# Mutating a minibinder against glutathione-dependent peroxiredoxin

Our target was glutathione-dependent peroxiredoxin.

Target sequence: MPVQVGDTIPEITVKRLGEAGIEDLNIADYIADKKVVIFGTPGAFTPACAQKHLPGYVMKADQIREEGIDEIICVSVNDPFVMKHWGEVANATGKVTMMPDWDAKFVEALGLTFDASGAGLGKRSQRFMMIVDNGVIRDLQVEEKGGDVMVSSAEACALKLAN

Starting binder: NSELSEAELEALFFRIADRYIDEVLEAKGEFMLNLSKDALFEQKLRQTDIVHERAKREIGGRASEDHLRRAKNHIFNTMTDKVIELLRAR

Predicted structure:
């Protein structure tokens, strides 16, 4: 069952590339006591993700933070090295936190998977955006078509926050 | 100049769509600003479809399915940015 507004973010640990190497990170602990935007993408460096979705959030990051958001988090089913490099290429440092859901366990727990095996990508995330306050989902928008960046866009997120 | 490049066709589609976006916001902008957050979101989706169909009709059979999809995304996000501008100007 996909998550819905009012649900709590699952207790899933991912791997992230830190200064001292690969580290464990529990997502629920990481966002505790914060108001965050979490957006999910089908994959690092894929067309819509790399050309519109992540760059949009990088561009709008300051505007979104002005509305009371502590952190903007990009989730993708990619390994920590790919996610770190993607963030660097997109100039995400200080704007968007790259969160590797390397084994898809986080998006599986959300019920927001997408089977991209036909494109050679395997199990991936659907394209979505959520606003999460202290671990509770306050808004959730999932793209009907994975190539669309509309209801999950940085623009849509900014409007939701601006009243 | 009967065959436009992919980029030229996209730019034309966006220019046509932008005109219809401006028409919607001129006619309905104030109304939209007085809606609840959820009603505004749904109204933007509705107006996106309307603008998309008008622009599609004007461009005729020249647009591919990929151009149609990209234009729809453009309309939604452009209208969203313009609504944010209107809210901030109040």
């Amino acid at each position: 069952m996909p998550v819905q507004v009012g649900d709590t973010i699952p207790e899933i640990t991912v791997k992230r590339l830190g200064e001292a190497g690969i580290e464990d990170l529990n997502i629920a602990d990481y966002i505790a006591d914060k108001k965050v935007v979490i957006f999910g993408t089908p994959g690092a460096f894929t067309p819509a993700c790399a050309q519109k979705h992540l760059p949009g959030y990088v561009m709008k990051a300051d505007q979104i933070r002005e509305e009371g958001i502590d952190e903007i988090i990009c989730v993708s089913v990619n390994d920590p090295f790919v996610m770190k490099h993607w963030g660097e290429v997109a100039n995400a440092t200080g704007k968007v936190t790259m969160m590797p859901d390397w084994d898809a366990k986080f998006v599986e727990a959300l019920g927001l998977t997408f089977d991209a095996s036909g494109a050679g990508l395997g199990k991936r995330s659907q394209r979505f955006m959520m606003i999460v306050d202290n671990g509770v989902i306050r808004d959730l928008q999932v793209e009907e078509k994975g190539g669309d960046v509309m209801v999950s866009s940085a623009e849509a997120c900014a409007l939701k926050l601006a009243n | 100049n009967s065959e436009l490049s992919e980029a030229e066709l996209e730019a034309l589609f966006f220019r046509i769509a932008d005109r219809y976006i401006d028409e919607v916001l001129e006619a309905k902008g104030e109304f939209m600003l007085n809606l609840s957050k959820d009603a505004l979101f749904e109204q933007k989706l509705r107006q996106t479809d309307i603008v998309h169909e008008r622009a599609k009709r004007e461009i005729g059979g020249r647009a591919s399915e990929d151009h149609l999809r990209r234009a729809k995304n453009h309309i939604f996000n452009t209208m969203t940015d313009k609504v944010i501008e209107l809210l901030r100007a109040r």

Every structure and binding effect you will meet here was computed, and none was measured.

## 1. R70D

We began in the binder's third helix with R70D, which was predicted to bind better. Arg70 had no lasting contact with the target, whereas Asp70 formed a salt bridge with the target's Lys52. Offering that lysine a negative partner probably explains the gain, although the binder's Arg69 now sat near the same positive charge. This mutant became the parent sequence, our running best.

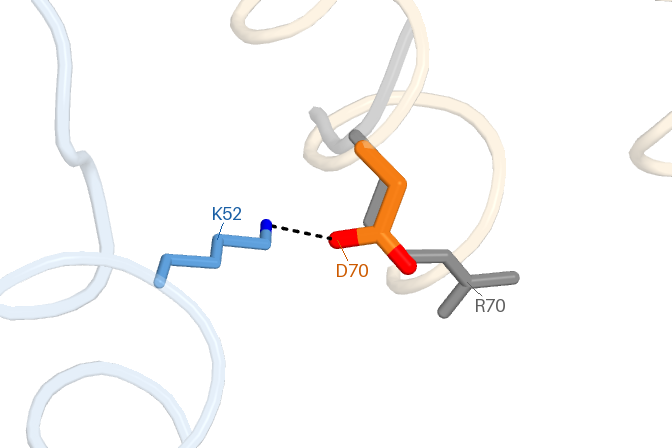
R70D beside the target's Lys52, with the old side chain gray, the new one orange and target residues blue. These views use one predicted model apiece and draw its polar contacts as dashes; the text counts only contacts that most of the models share.

## 2. E6P and K37R

Together, E6P and K37R were predicted to be helpful. Position 6, in the first helix, stayed clear of the target. In the second helix, Lys37 had rested against the target's Lys160 and Asn163, while Arg37 hydrogen-bonded to Asn163 and the backbone of Ala162. Arginine's multiple donors may suit this end of the target chain, but we cannot separate its effect from the proline's. Both mutations were kept.

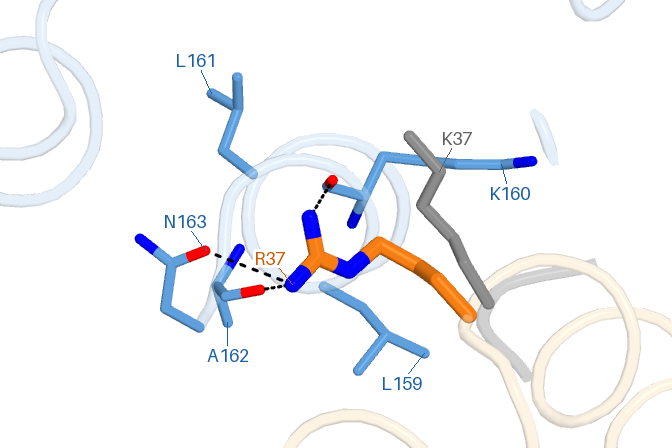
K37R with target residues Leu159 through Asn163.

## 3. R69Q and V83M

The mutant carrying R69Q and V83M, both in the third helix, was predicted to bind far worse. Gln69 removed the like-charge pairing with the target's Lys52 and traded contact with Gly147 for a hydrogen bond to Asp148. Met83 leaned on the target's Leu159, which valine had only grazed.

Both look reasonable, so the local contacts don't explain the drop. Farther away, the binder's Arg37 lost its bond to the target's Ala162, and its Asp38 lost a salt bridge to Lys160. The parent sequence stayed.

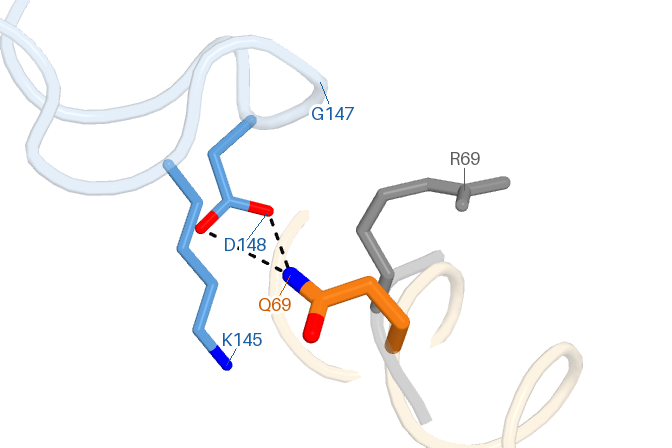
R69Q with the target's Lys145, Gly147 and Asp148.

## 4. K44H and N77Y

Combining K44H with N77Y was predicted to be very harmful. His44 touched the target's Leu159, as lysine had. Now consider Asn77, in the third helix: it hydrogen-bonded to the target's Ser153 and Val149 backbone while lying against Glu155. Tyrosine lost the Ser153 bond, and the binder's Asn73 also lost its bond to the target's Asp148. The bulky ring may have disturbed this polar network, though histidine could share the blame. Neither was kept.

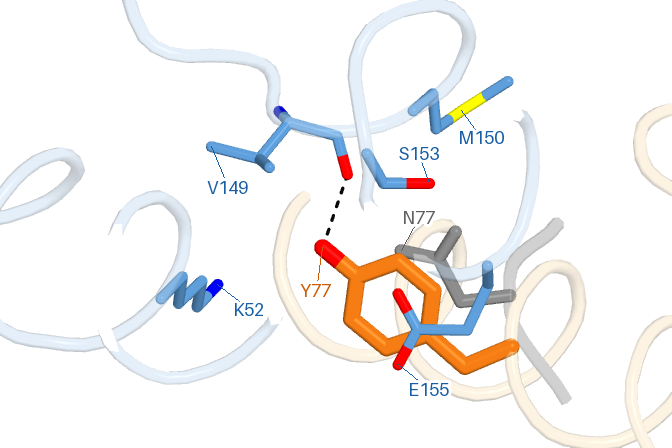
N77Y with the target's Lys52, Val149, Met150, Ser153 and Glu155.

## 5. N77D

On its own, N77D was predicted to bind much worse, and we set it aside. The model could not place this binder reliably, so we have no new contacts to read. Aspartate is about the size of asparagine, but it lacks the amide's hydrogen-bond donor and would put a negative charge beside the target's Glu155. Either could be responsible.

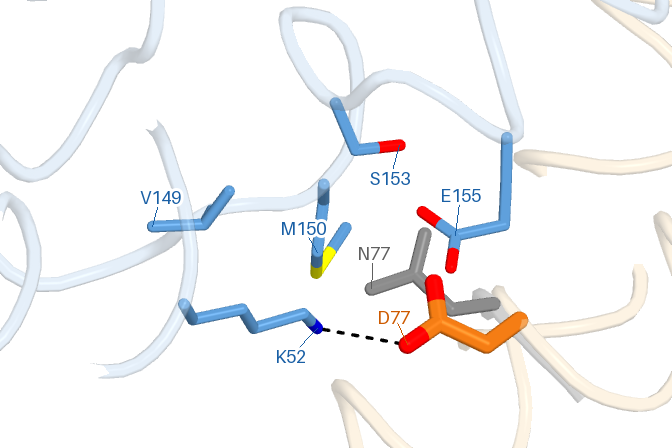
N77D with the target's Lys52, Val149, Met150, Ser153 and Glu155.

## 6. F41Q

Moving to the second helix, F41Q was predicted to be helpful. Phe41 had spread across the target's Gln141, Val151, Ala156 and Lys160. Glutamine touched less, but kept Val151 and hydrogen-bonded to Gln141. Elsewhere, the binder's Asn73 gained a bond to the target's Lys52. A slimmer, more flexible side chain may have let the helices settle more comfortably. This became the parent sequence.

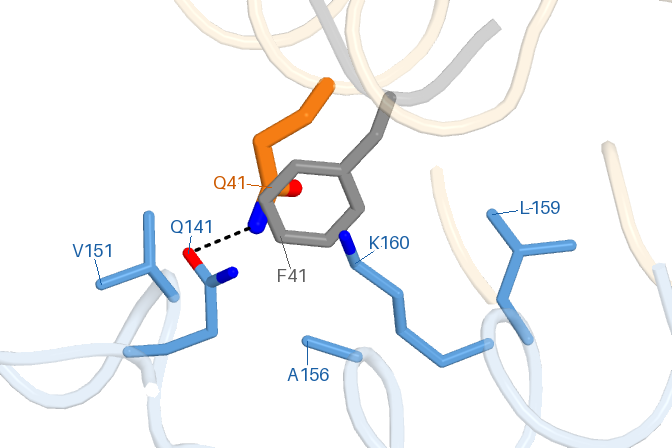
F41Q with the target's Gln141, Val151, Ala156, Leu159 and Lys160.

## 7. N77H

With N77H, the binder was predicted to bind far worse. Histidine preserved the bond to the target's Val149 backbone but gave up Ser153 and Glu155, and the binder's Asn73 let go of the target's Lys52. Taken with tyrosine and aspartate, this suggests that the site wanted a small, neutral amide able to both donate and accept. Asn77 stayed.

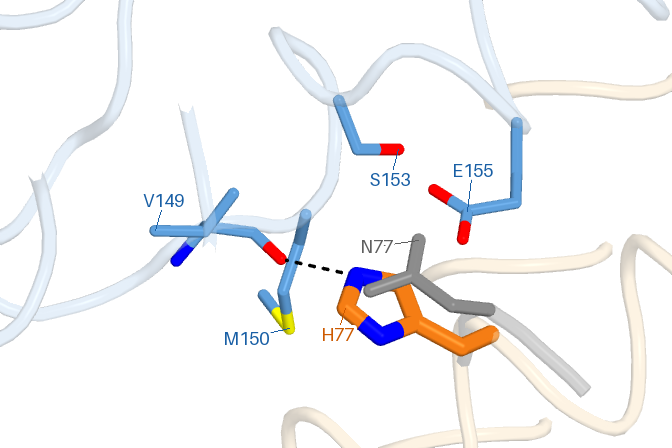
N77H with the target's Val149, Met150, Ser153 and Glu155.

## 8. L45E and D81Q

Next came L45E with D81Q, a pair predicted to be strongly harmful. Leu45, in the second helix, had nestled against the target's Val151, which glutamate hardly reached. Gln81, in the third helix, avoided the like charge of the target's Glu155 but reduced a salt bridge with Lys60 to a hydrogen bond. Losing either the hydrophobic contact or the ion pair could have been costly, and the binder's Asn73 also lost side-chain partners on the target. We kept neither mutation.

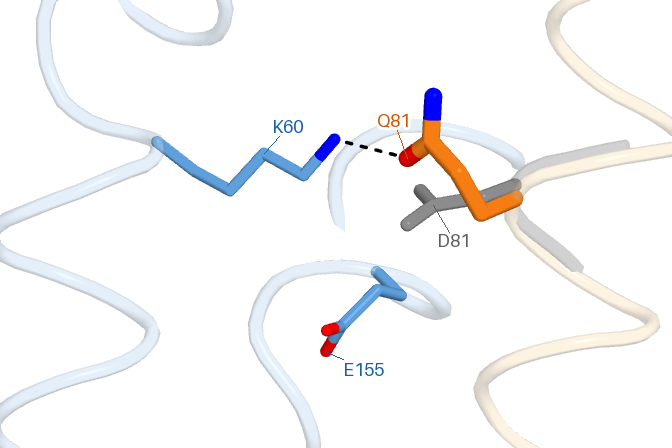
D81Q with the target's Lys60 and Glu155.

## 9. Q41M and K44I

The second-helix mutations Q41M and K44I gave a mutant predicted to bind better. Met41 left the target's Gln141 and Val151 to lie against Ala156 and Lys160. Ile44 only brushed the target's Leu159, where lysine had made fuller contact. Meanwhile, the binder's Arg37 bonded to the target backbone at Leu159 and Ala162.

Flexible methionine plausibly suited the alanine and the lysine's hydrocarbon stem, but neither mutation can claim the credit alone. Both entered the parent sequence.

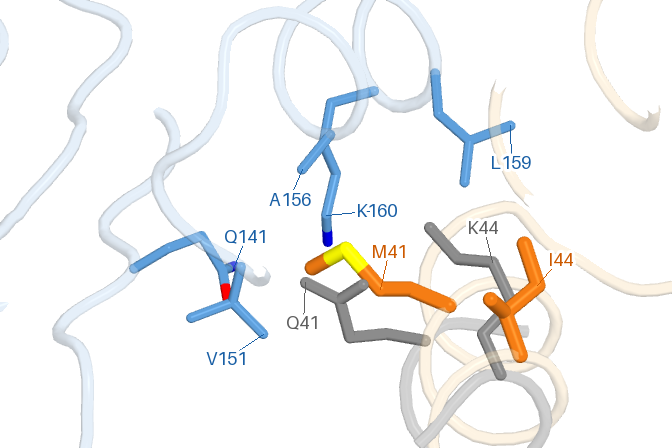
Q41M and K44I with the target's Gln141, Val151, Ala156, Leu159 and Lys160.

## 10. L40T and I84Y

L40T and I84Y were predicted to be harmless as a pair, with no real gain. In the second helix, Thr40 gave up most of leucine's contact with the target's Leu159. In the third, Tyr84 kept isoleucine's partners, the target's Ala158 and Leu159, reached Gln63 and Ala162, and hydrogen-bonded to Glu67. A gain and a loss may have cancelled, or neither mattered much. The parent sequence was unchanged.

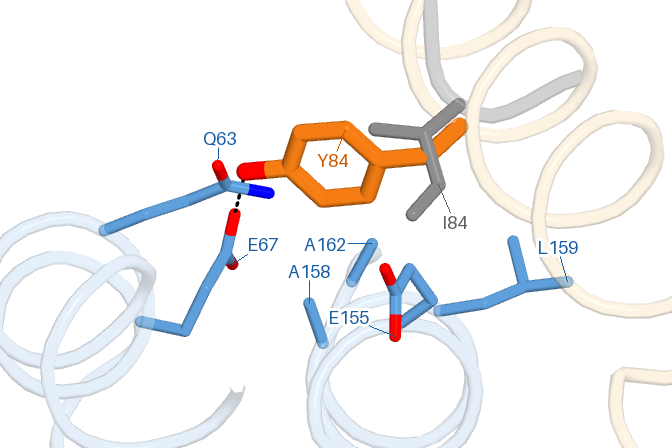
I84Y with the target's Gln63, Glu67, Glu155, Ala158, Leu159 and Ala162.

## 11. I44F and R88L

When I44F was paired with R88L, the mutant was predicted to bind worse. Phe44 made firmer contact with the target's Leu159. Near the binder's C-terminus, Arg88 had touched the target's Gln63 and formed a salt bridge with Glu67, and leucine did neither. The binder's Asp70 and Asn73 also lost the target's Lys52. These polar losses may have mattered, but we cannot assign them to either mutation. Both were dropped.

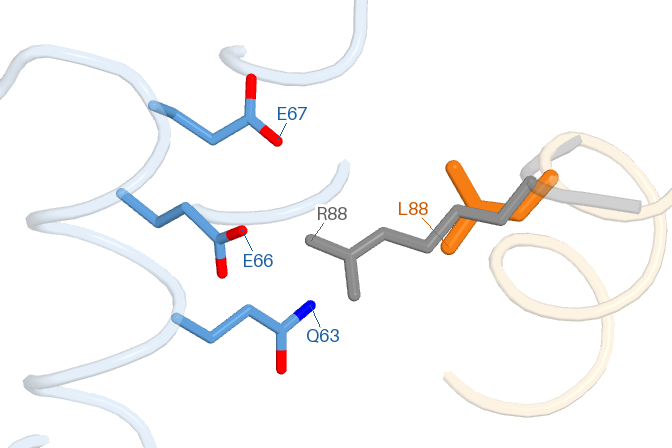
R88L with the target's Gln63, Glu66 and Glu67.

## 12. R69H and T80E

The third-helix pair R69H and T80E was predicted to be very harmful. His69 kept the target's Gly147 and added a hydrogen bond to Asp148. Glu80 bonded to the target's Ala156 backbone, but lost threonine's contact with Leu159 and brought an acid up against Glu155. Charge repulsion is one candidate explanation. Notice, though, that the earlier mutant lacking Arg69 also fared poorly. The parent sequence stood.

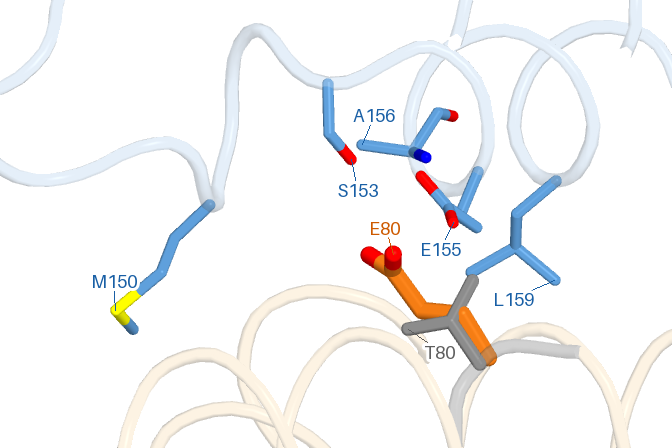
T80E with the target's Met150, Ser153, Glu155, Ala156 and Leu159.

## 13. M41L and A89R

A mutant with M41L and A89R was predicted to bind about as well as the parent sequence. Leu41 kept the target's Lys160 and exchanged Ala156 for Gln141 and Val151, apparently an even trade. Position 89, at the end of the third helix, had no persistent target contact before or after. Neither was adopted.

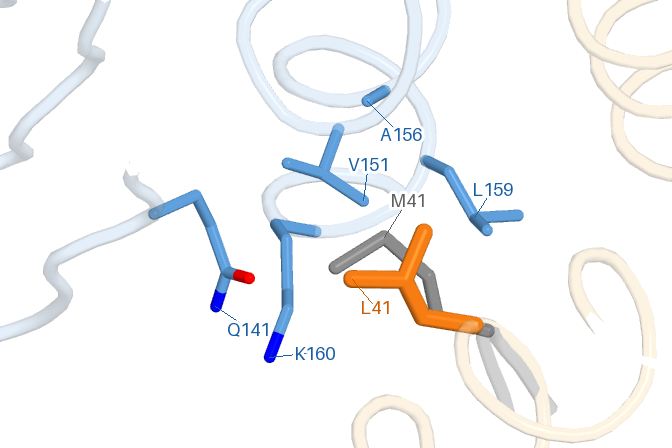
M41L with the target's Gln141, Val151, Ala156, Leu159 and Lys160.

## 14. N73W and R88N

Introducing N73W with R88N was predicted to be harmful. Asn73 had been a hub on the third helix, hydrogen-bonding to the target's Lys52, Asp148 and Val149 backbone. Tryptophan merely rested against Lys52 and Val149. Asn88, for its part, lost arginine's hold on the target's Gln63 and Glu67. Either polar loss could account for the result, and we kept both original residues.

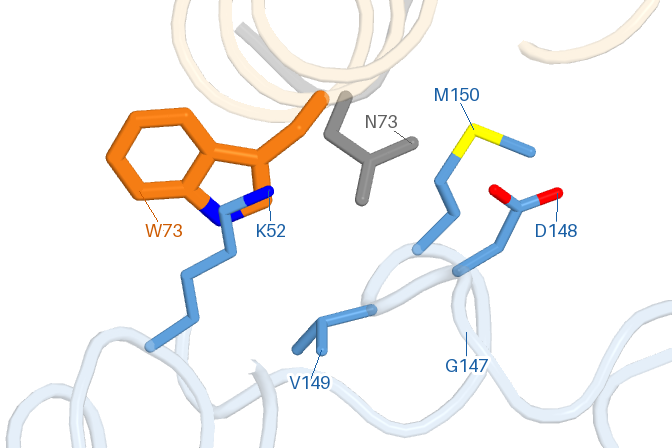
N73W with the target's Lys52, Gly147, Asp148, Val149 and Met150.

## 15. I21V and R37K

I21V and R37K together were predicted to be harmless. Position 21, in the first helix, lay off the interface. Lys37 lost arginine's contacts with the target's Leu159 but still bonded to the Ala162 backbone. In this setting, either long, positive side chain seemed adequate. With no predicted gain, the parent sequence remained.

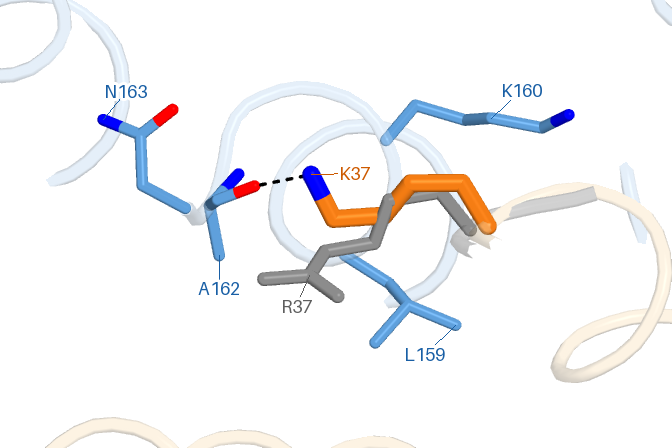
R37K with the target's Leu159, Lys160, Ala162 and Asn163.

## 16. R37H and R69M

The combination of R37H and R69M was predicted to bind much worse. His37 touched the target's Asn163 but made none of arginine's backbone bonds, perhaps for lack of reach. Met69 kept the target's Gly147 and removed the positive charge near Lys52, yet the binder's Asn73 lost its bond to that lysine. We cannot divide the damage between the two mutations, and neither was retained.

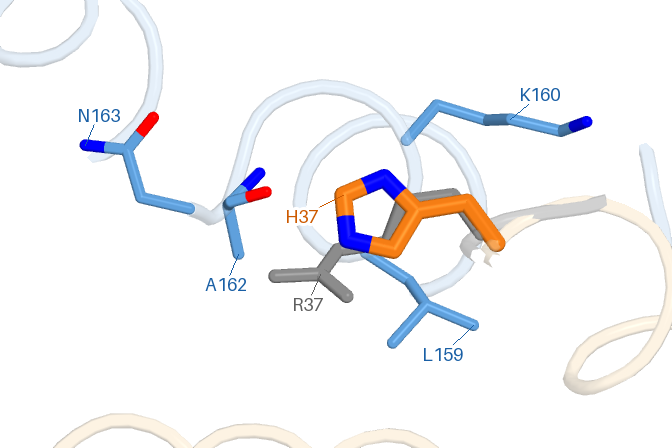
R37H with the target's Leu159, Lys160, Ala162 and Asn163.

## 17. I44F

By itself, I44F was predicted to be harmful. Phenylalanine again met the target's Leu159 more fully than isoleucine did. However, the binder's Asn73 lost its bond to the target's Lys52, and its Phe76 lost Ala156. The ring may have nudged the binder out of position. This also means that R88L need not have caused the earlier pair's decline. Ile44 stayed.

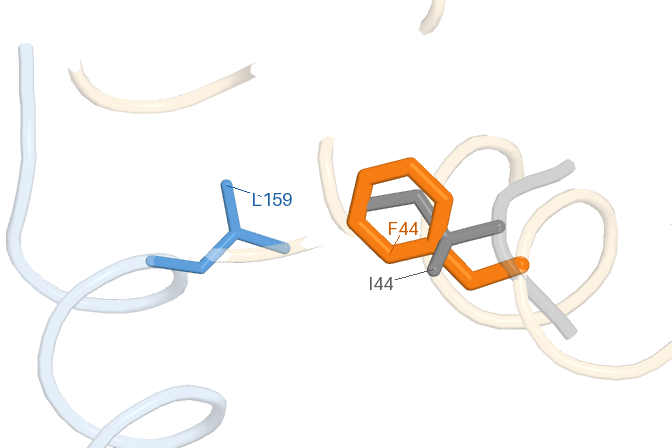
I44F with the target's Leu159.

## 18. M41L

Taken alone, M41L was predicted to bind about the same. Leucine moved from methionine's partners on the target, Ala156 and Lys160, to Gln141 and Val151. This patch seemed to accept more than one arrangement of a medium-sized side chain. We stayed with methionine.

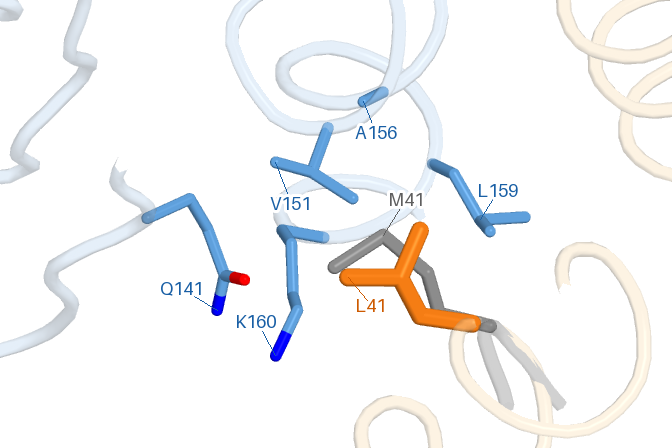
M41L with the target's Gln141, Val151, Ala156, Leu159 and Lys160.

## What the predictions favored

Our best design was the mutant from the ninth trial. It differed from the start by E6P, K37R, F41M, K44I and R70D, had a confidently modelled interface, and was predicted to bind far better.

Final binder: NSELSPAELEALFFRIADRYIDEVLEAKGEFMLNLSRDALMEQILRQTDIVHERAKREIGGRASEDHLRDAKNHIFNTMTDKVIELLRAR

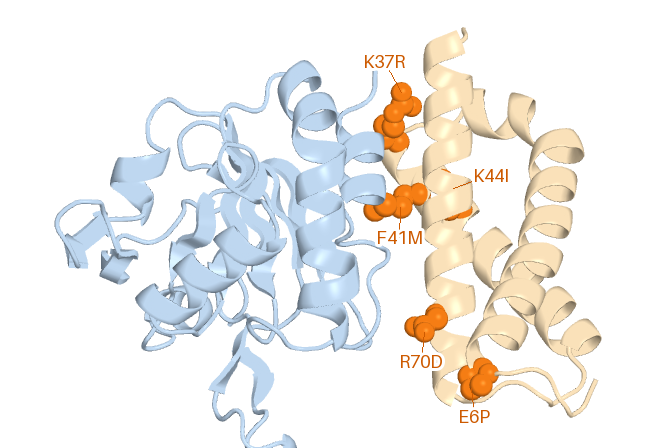
The whole final complex, with the target pale blue, the binder pale orange and the side chains that differ from the start as orange spheres.

So what did this target want? Above all, the predictions favored a precise polar fit between the binder's third helix and the target's loop from Gly147 to Ser153. That meant asparagine at binder position 77, where an acid or a ring fared badly, and probably at 73 too. An aspartate at 70 supplied a partner for the target's Lys52.

Around this core, the binder's Leu40, Leu45, Phe76, Thr80 and Ile84 covered a largely hydrophobic surface formed by the target's Met150, Val151, Ala156, Ala158 and Leu159. The predictions favored glutamine, methionine or leucine over phenylalanine at binder position 41, and isoleucine over phenylalanine at 44. At 37, arginine or lysine could reach the backbone near the target's C-terminus.

The binder's Asp81 and Arg88 paired with the target's Lys60 and Glu67. These residues and Arg69 looked worth keeping, although they were only ever replaced alongside other mutations. Finally, the predictions argued against bringing acids close to the target's Glu155, and against adding bulk for extra contact at the cost of the hydrogen bonds around its Lys52, Asp148 and Ser153.